A binder for this site on a phosphoesterase from Selenomonadales faces a mixed chemical problem. The target presents aromatic and nonpolar side chains among charged ones, so the binder must cover greasy surface without stranding polar groups. All structures here are generated by a model, and all effects on binding are predicted from them rather than measured.

Target sequence: MRIGVMSDSHGDEDAVKKAVQSAGNVDVWLHAGDYYHDVNFIRKNHITKIVSVAGNCDGIGIKCPEEEFVQCAGKEIWICHGHRYGVKSSTRELEWMAKTYEVDIAIYGHSHIPEMHWEDELLILNPGSVSRPRFKNPTFAIIEIDDWGNIKPEIIELV

Starting binder, an 85-residue minibinder: GLIEAMRREVRGHDLHETAREIFLEVLDLFEREMADSGLPRDDILWPALMLMAHRIRKEFADDPKVEKESLEFIQRLWDKFKTPN

Here is the predicted structure of the unmutated complex.
């Protein structure tokens, strides 16, 4: 299972397309917001599942979901934009919530800074901004889940 | 406070019994873990409601009517208790 992860594309169609080309073949694309509709730039790959979350939807799960859960290769992935959990200051609240949900992977964005670390068996991942990096180059992420259930994340720079 | 007011709503609304139990368990968890956190009201409210929704979707995956009614109630809790504009 090969999972593409991007965030904070901000309407930049060329940036999204570069990430898709760089990733090659993936089974699902996950987009952690800003903007919810930017996944429409991926539509040329008709067989790829796409999940996106919004940064400014009011309400739970009716129109534009701010958080989503995805099942991939026996793993549960929680996706949010991160703005409700103060991720520009700390991932502490997001980590507590991910542990409380009992997910395997928590994905967030918002900071435009790629970040990846483990809390025990929980992967915490920010793919960075595919278009507007805070510092270095634009980034996205690939998560591979092998037949043994091993989760292998990687941040990919777009040079 | 906020959690006790939400308990009153959960106990007073016509809910599926298992959904009510889920909501009360989530409220008990947040009261125990987050009540003294110093966090703003909405920073406690939002995660509590999202955890309620997550557990409802798992419990009632095969009962879309109860799932929908329970999620609609969660939406009413957000609308009632979120910080006014």
């Amino acid at each position: 299972m090969r999972i593409g992860v991007m965030s904070d594309s901000h309407g930049d169609e060329d940036a999204v397309k570069k990430a898709v080309q760089s990733a090659g073949n993936v089974d699902v694309w996950l987009h952690a917001g800003d903007y919810y509709h930017d996944v429409n730039f991926i539509r040329k790959n008709h067989i790829t599942k796409i999940v996106s979350v919004a940064g400014n939807c009011d309400g739970i799960g009716i129109k534009c979901p701010e958080e989503e859960f995805v099942q991939c290769a026996g793993k549960e992935i929680w996706i949010c934009h991160g703005h409700r959990y103060g991720v520009k200051s700390s991932t502490r609240e997001l980590e507590w919530m991910a542990k409380t949900y009992e997910v395997d992977i928590a994905i967030y964005g918002h900071s435009h800074i790629p970040e990846m670390h483990w809390e025990d068996e929980l992967l915490i991942l920010n793919p960075g901004s595919v278009s507007r990096p805070r510092f270095k180059n634009p980034t996205f992420a690939i998560i591979e889940i092998d037949d043994w259930g091993n989760i292998k994340p990687e941040i990919i720079e777009l040079v | 406070g906020l959690i006790e007011a939400m308990r009153r709503e959960v106990r007073g609304h016509d809910l599926h019994e298992t959904a009510r139990e889920i909501f009360l368990e989530v409220l008990d968890l947040f009261e125990r873990e987050m009540a003294d956190s110093g966090l703003p009201r909405d920073d406690i409210l939002w995660p509590a409601l999202m955890l309620m929704a997550h557990r409802i979707r798992k419990e009632f995956a095969d009962d879309p009517k109860v799932e929908k009614e329970s999620l609609e109630f969660i939406q009413r809790l957000w609308d009632k208790f979120k910080t006014p504009n």

Initially, the binder's second helix gathers Leu29, Phe30, Glu33 and Met34 around target Trp96. Its third helix, from Trp46 to Lys58, meets a broader surface that includes target Glu67, Arg84, Tyr85 and Tyr101. Each round is compared with the parent sequence, the best design up to that point.

In round 1, Asp43→Gln and Trp78→Leu, placed together in the parent sequence, leave predicted binding about where it was. Gln43, in the third helix, grazes target Arg84 as the aspartate did. Leu78, in the fourth, gives up the tryptophan's marginal contact with target Gly59 and Arg84. The binder shifts, bringing its Ser37 and Leu39 onto target Trp96 as its Met34 moves off, so gains and losses may cancel. Neither mutation is kept.

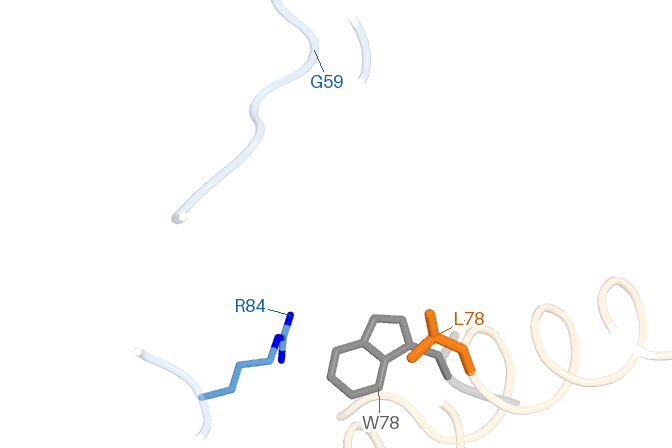
Trp78→Leu near target Gly59 and Arg84, with the old side chain in gray, the new one in orange and target residues in blue. These views use one predicted model apiece and draw its polar contacts as dashes; the discussion ignores those that don't recur across predictions.

Introduced in round 2, His54→Val produces a large loss in predicted binding. The histidine, in the third helix, rests against target Phe69 and Tyr101, whereas the valine variant cannot be placed reliably on the target. A short, branched side chain probably cannot replace a flat ring between these aromatic partners.

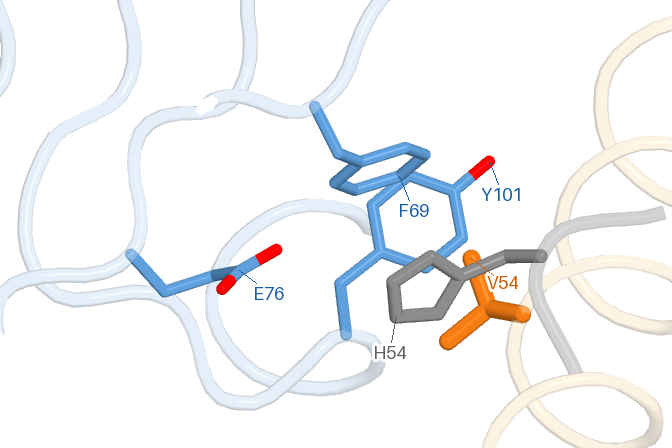
His54→Val with target Phe69, Glu76 and Tyr101.

Round 3 assesses Phe30→Leu with Arg55→Met, and the modelled binder underperforms the parent sequence by a wide margin. In the parent, Phe30 lies against target Trp96 and Arg55, in the third helix, only brushes target Thr100. No dependable complex emerges, and the loss cannot be assigned to either mutation.

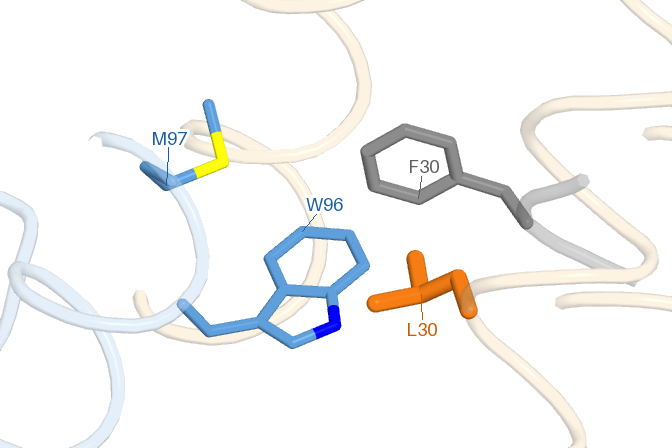
Phe30→Leu with target Trp96 and Met97.

With Asp43→Asn in round 4, the binder is predicted to bind more strongly. Asn43 still skims target Arg84 and now also Gly86, while binder Trp46 gains contact with target Tyr85 and binder Trp78 settles against Arg84. The amide keeps the aspartate's size, sheds its charge and can donate a hydrogen bond, which may suit this target loop, although its own contacts are too slight to explain the gain. This variant becomes the parent sequence.

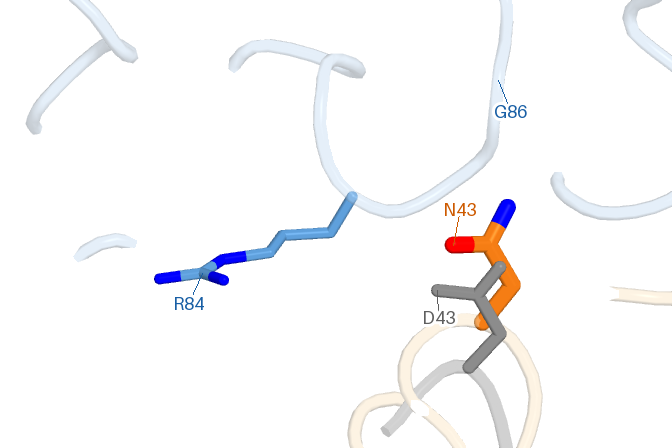
Asp43→Asn with target Arg84 and Gly86.

Versus the new parent, Phe30→Met in round 5 is computed to bind about equally well. Methionine covers target Trp96 as phenylalanine does, suggesting that a flexible nonpolar chain can stand in for the ring. Phe30 is retained.

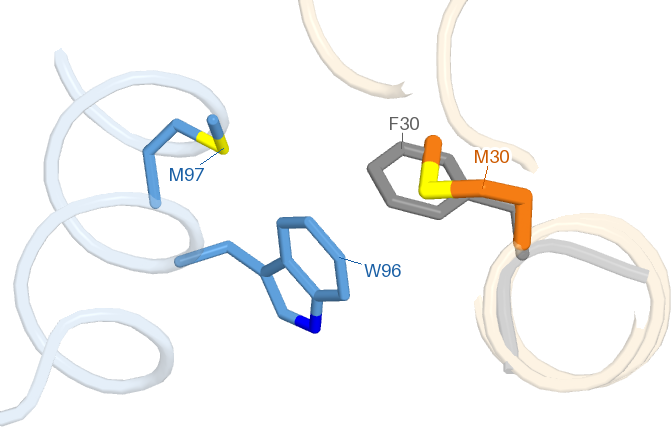
Phe30→Met with target Trp96 and Met97.

In round 6, Phe30→Tyr with Trp46→Ile is expected to weaken the complex greatly. Tyr30 stays on target Trp96. Trp46, however, had lain against target Glu66, Arg84 and Tyr85 and hydrogen-bonded to Glu67, while Ile46 makes only glancing contact with Cys57, Ile60 and Arg84. Losing the broad ring and its hydrogen-bond donor is the likelier cause, though the pair is not separated.

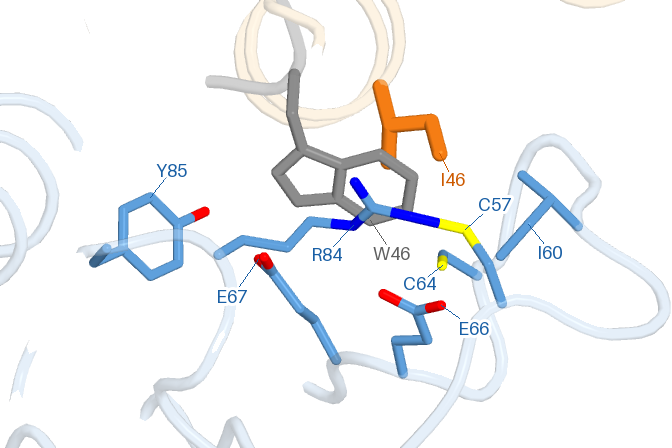
Trp46→Ile with target residues including Ile60, Glu66, Glu67, Arg84 and Tyr85.

Glu33→Asp and Pro40→Ser, placed in the parent sequence in round 7, leave predicted binding essentially unmoved. The shorter acid still lies against target Trp96, and loop position 40 has no lasting target contact with either side chain. New contacts from binder Ala35 and Ser37 to target Arg92 and Trp96 may offset those lost by binder Trp46 and Trp78. The parent stands.

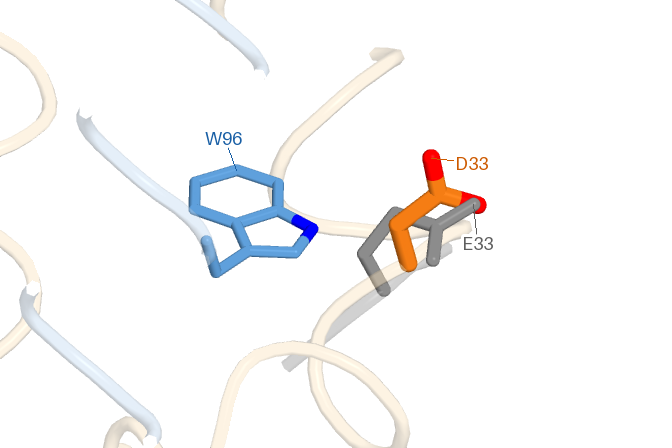
Glu33→Asp with target Trp96.

Introduced in round 8, Glu33→Asp with Pro47→Met produces a large gain in predicted binding. Pro47, in the third helix, touched target Tyr85 and Met97, and Met47 keeps both while reaching Glu93 and Trp96. Asp33 adds a hydrogen bond to Trp96. In the binder's loop, Ser37 now hydrogen-bonds to target Glu93 and Leu39 meets Tyr85, although binder Trp46 and Trp78 give up the contacts gained in round 4.

The long, pliable methionine plausibly fills space that proline leaves empty. Since Asp33 brought no gain in round 7, Met47 is the likelier source, but it is not tested alone and the two may cooperate. Both mutations enter the parent sequence.

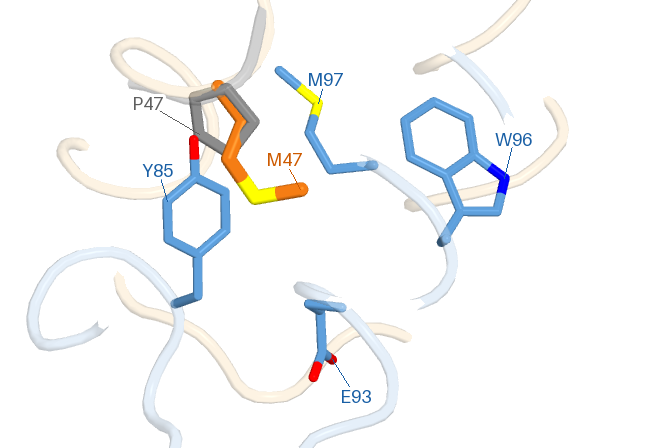
Pro47→Met with target Tyr85, Glu93, Trp96 and Met97.

Round 9 assesses Trp46→Tyr, and the modelled binder performs much like the parent sequence. Tyrosine preserves the hydrogen bond to target Glu67 and the contact with Arg84, trading Glu66 for Tyr85, while binder Met47 slips off target Trp96. Either aromatic ring bearing a donor appears adequate here. Trp46 stays.

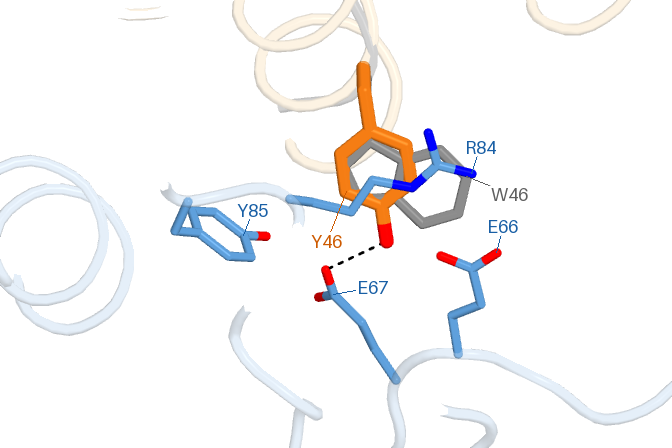
Trp46→Tyr with target Glu66, Glu67, Arg84 and Tyr85.

If edited by Asn43→Trp and Met50→Tyr, as in round 10, the binder is predicted to bind far less strongly. In the current parent, Asn43 hydrogen-bonds to the backbone of target Arg84, whereas Trp43 merely leans on that residue. Tyr50, in the third helix, contacts target Glu67 as methionine did. The hydrogen bonds from binder Ser37 to target Glu93 and from binder Trp46 to Glu67 also disappear, suggesting that one or both bulky rings disturb the fit.

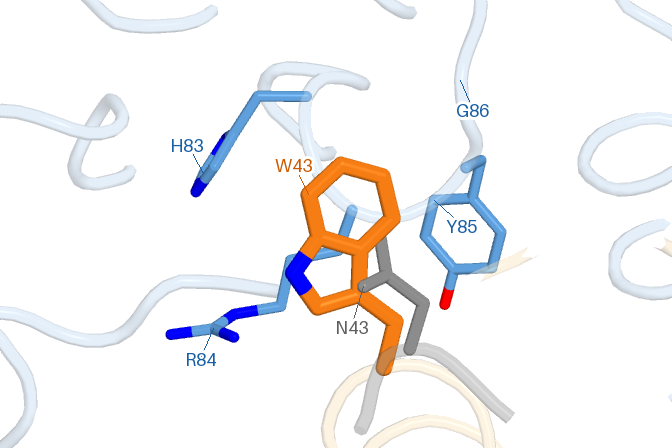
Asn43→Trp with target His83, Arg84, Tyr85 and Gly86.

Versus the parent sequence, Ser37→Asn in round 11 is computed to bind worse. Serine sits against target Glu93 and hydrogen-bonds to it, but asparagine only grazes Glu93 and Arg92. The small hydroxyl probably fits a spacing that the longer amide cannot.

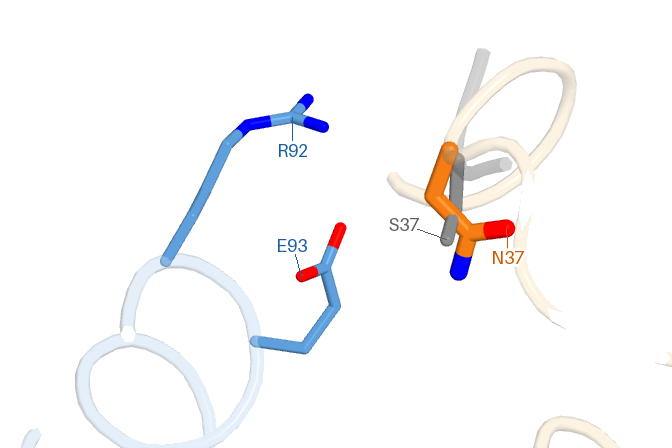
Ser37→Asn with target Arg92 and Glu93.

In round 12, the binder mutations Leu24→Ile and Pro84→Arg are expected to leave the complex about unchanged. Neither position, one in the second helix and one in the tail, holds a contact with the target before or after. They are not adopted.

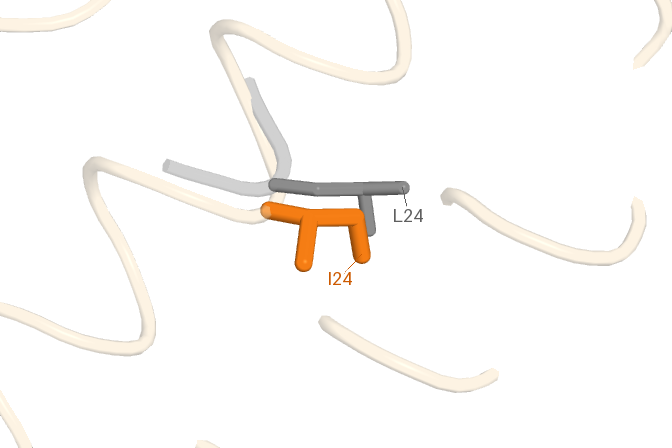
Leu24→Ile, with no target residue close enough to be drawn.

Phe30→Met, placed in round 13 in a parent that now carries Asp33 and Met47, again leaves predicted binding about where it was. Met30 keeps the contact with target Trp96. Added hydrogen bonds from the binder's Asp33 backbone to target Arg92 and from its Trp46 to Tyr85 bring no clear benefit, and Phe30 remains.

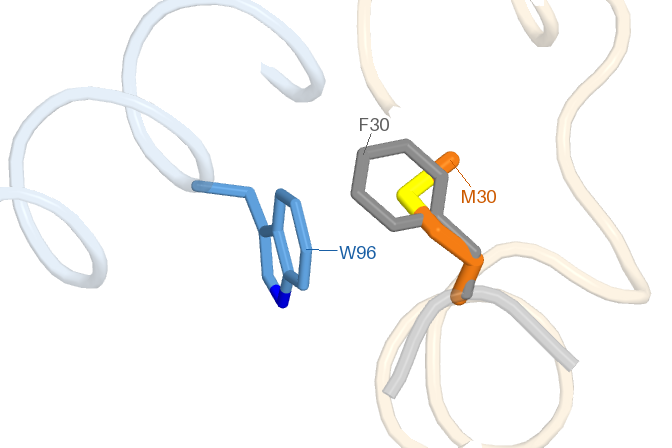
Phe30→Met with target Trp96.

Introduced in round 14, Met34→Arg produces a loss in predicted binding. Methionine lies against target Glu93 and Trp96, and arginine retains Trp96 while forming a salt bridge with Glu93. However, binder Asp33 loses its hydrogen bond to Trp96, and binder Ser37 and Met47 no longer rest on Glu93. The ion pair apparently does not repay the disturbed packing.

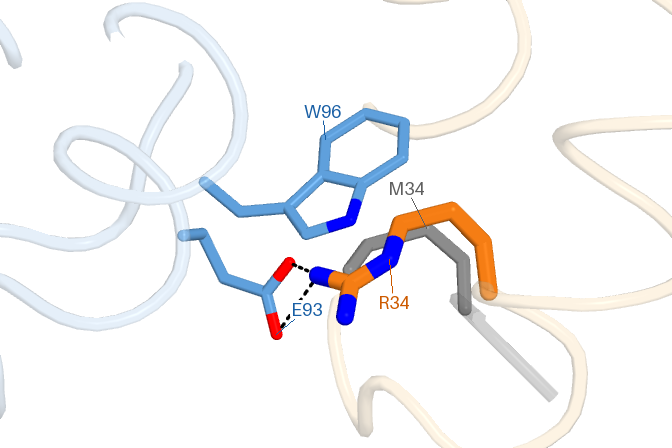
Met34→Arg with target Glu93 and Trp96.

Round 15 assesses Asn43→Asp with Trp46→Asp, and the modelled binder falls far short of the parent sequence. Both aspartates form salt bridges with target Arg84, but the backbone hydrogen bond of Asn43 and the contacts of Trp46 with target Glu66 and Glu67 are gone. Binder Ser37 also leaves target Glu93. The pair reverses the favorable mutation of round 4 and puts an acid near two target glutamates, and both changes may contribute.

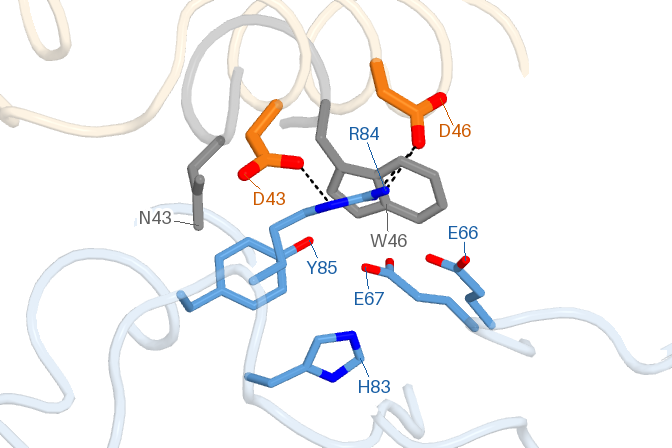
Trp46→Asp and Asn43→Asp with target Glu66, Glu67, His83, Arg84 and Tyr85.

With Phe30→Trp and Asp36→Glu in round 16, the binder is predicted to bind less strongly. Trp30 fails to hold the contact that phenylalanine makes with target Trp96, and Glu36, in the loop, loses the aspartate's faint contact with target Arg92. The double ring may be too large for this position, though its effect is not isolated.

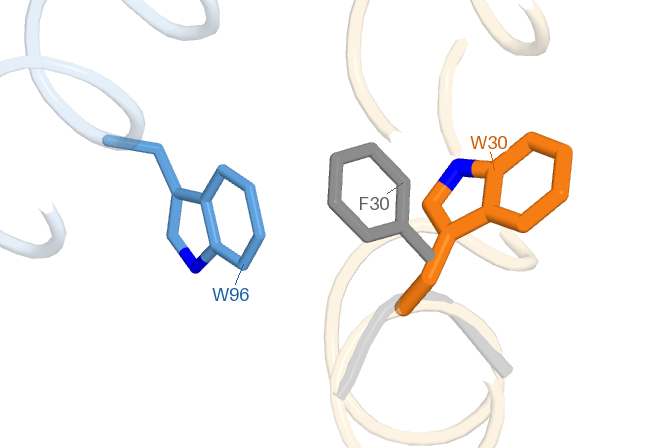
Phe30→Trp with target Trp96.

The best design is that of round 8. It carries Glu33→Asp, Asp43→Asn and Pro47→Met, and is predicted to bind far better than the start, with a confidently modelled interface.

Final sequence: GLIEAMRREVRGHDLHETAREIFLEVLDLFERDMADSGLPRDNILWMALMLMAHRIRKEFADDPKVEKESLEFIQRLWDKFKTPN

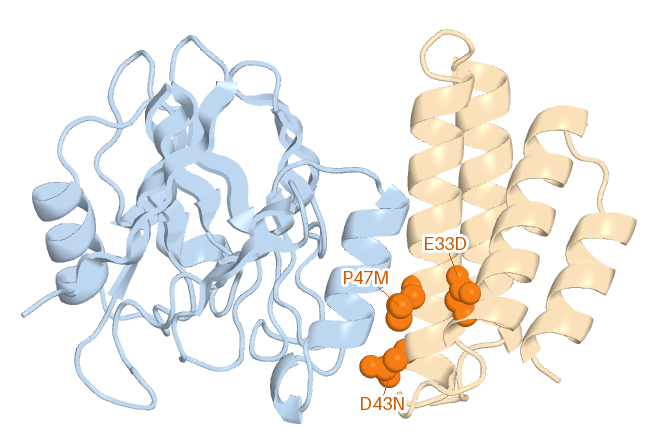
The final complex, with the target in pale blue, the binder in pale orange and side chains that differ from the start as orange spheres.

The predictions favor a binder that encloses target Trp96 with nonpolar side chains: Leu29, phenylalanine or methionine at 30, Met34, and a Met47 that also reaches target Tyr85, Glu93 and Met97. Small polar residues suit the edges, with binder Asp33, Ser37 and Asn43 hydrogen-bonding to target Trp96, Glu93 and the Arg84 backbone, respectively. Binder position 46 favors tryptophan or tyrosine, an aromatic donor for target Glu67, and position 54 favors histidine over valine against target Phe69 and Tyr101. Binder Leu39, Met50 and Leu51, and the salt bridge from Lys58 to target Glu76, complete the interface, though none is tested alone.

The predictions disfavor valine at binder position 54, asparagine at 37 and salt bridges gained at the expense of packing, as with arginine at 34. On the weaker evidence of paired mutations, they also disfavor a nonaromatic residue at 46, tryptophan at 30, and bulky rings at 43 and 50 together.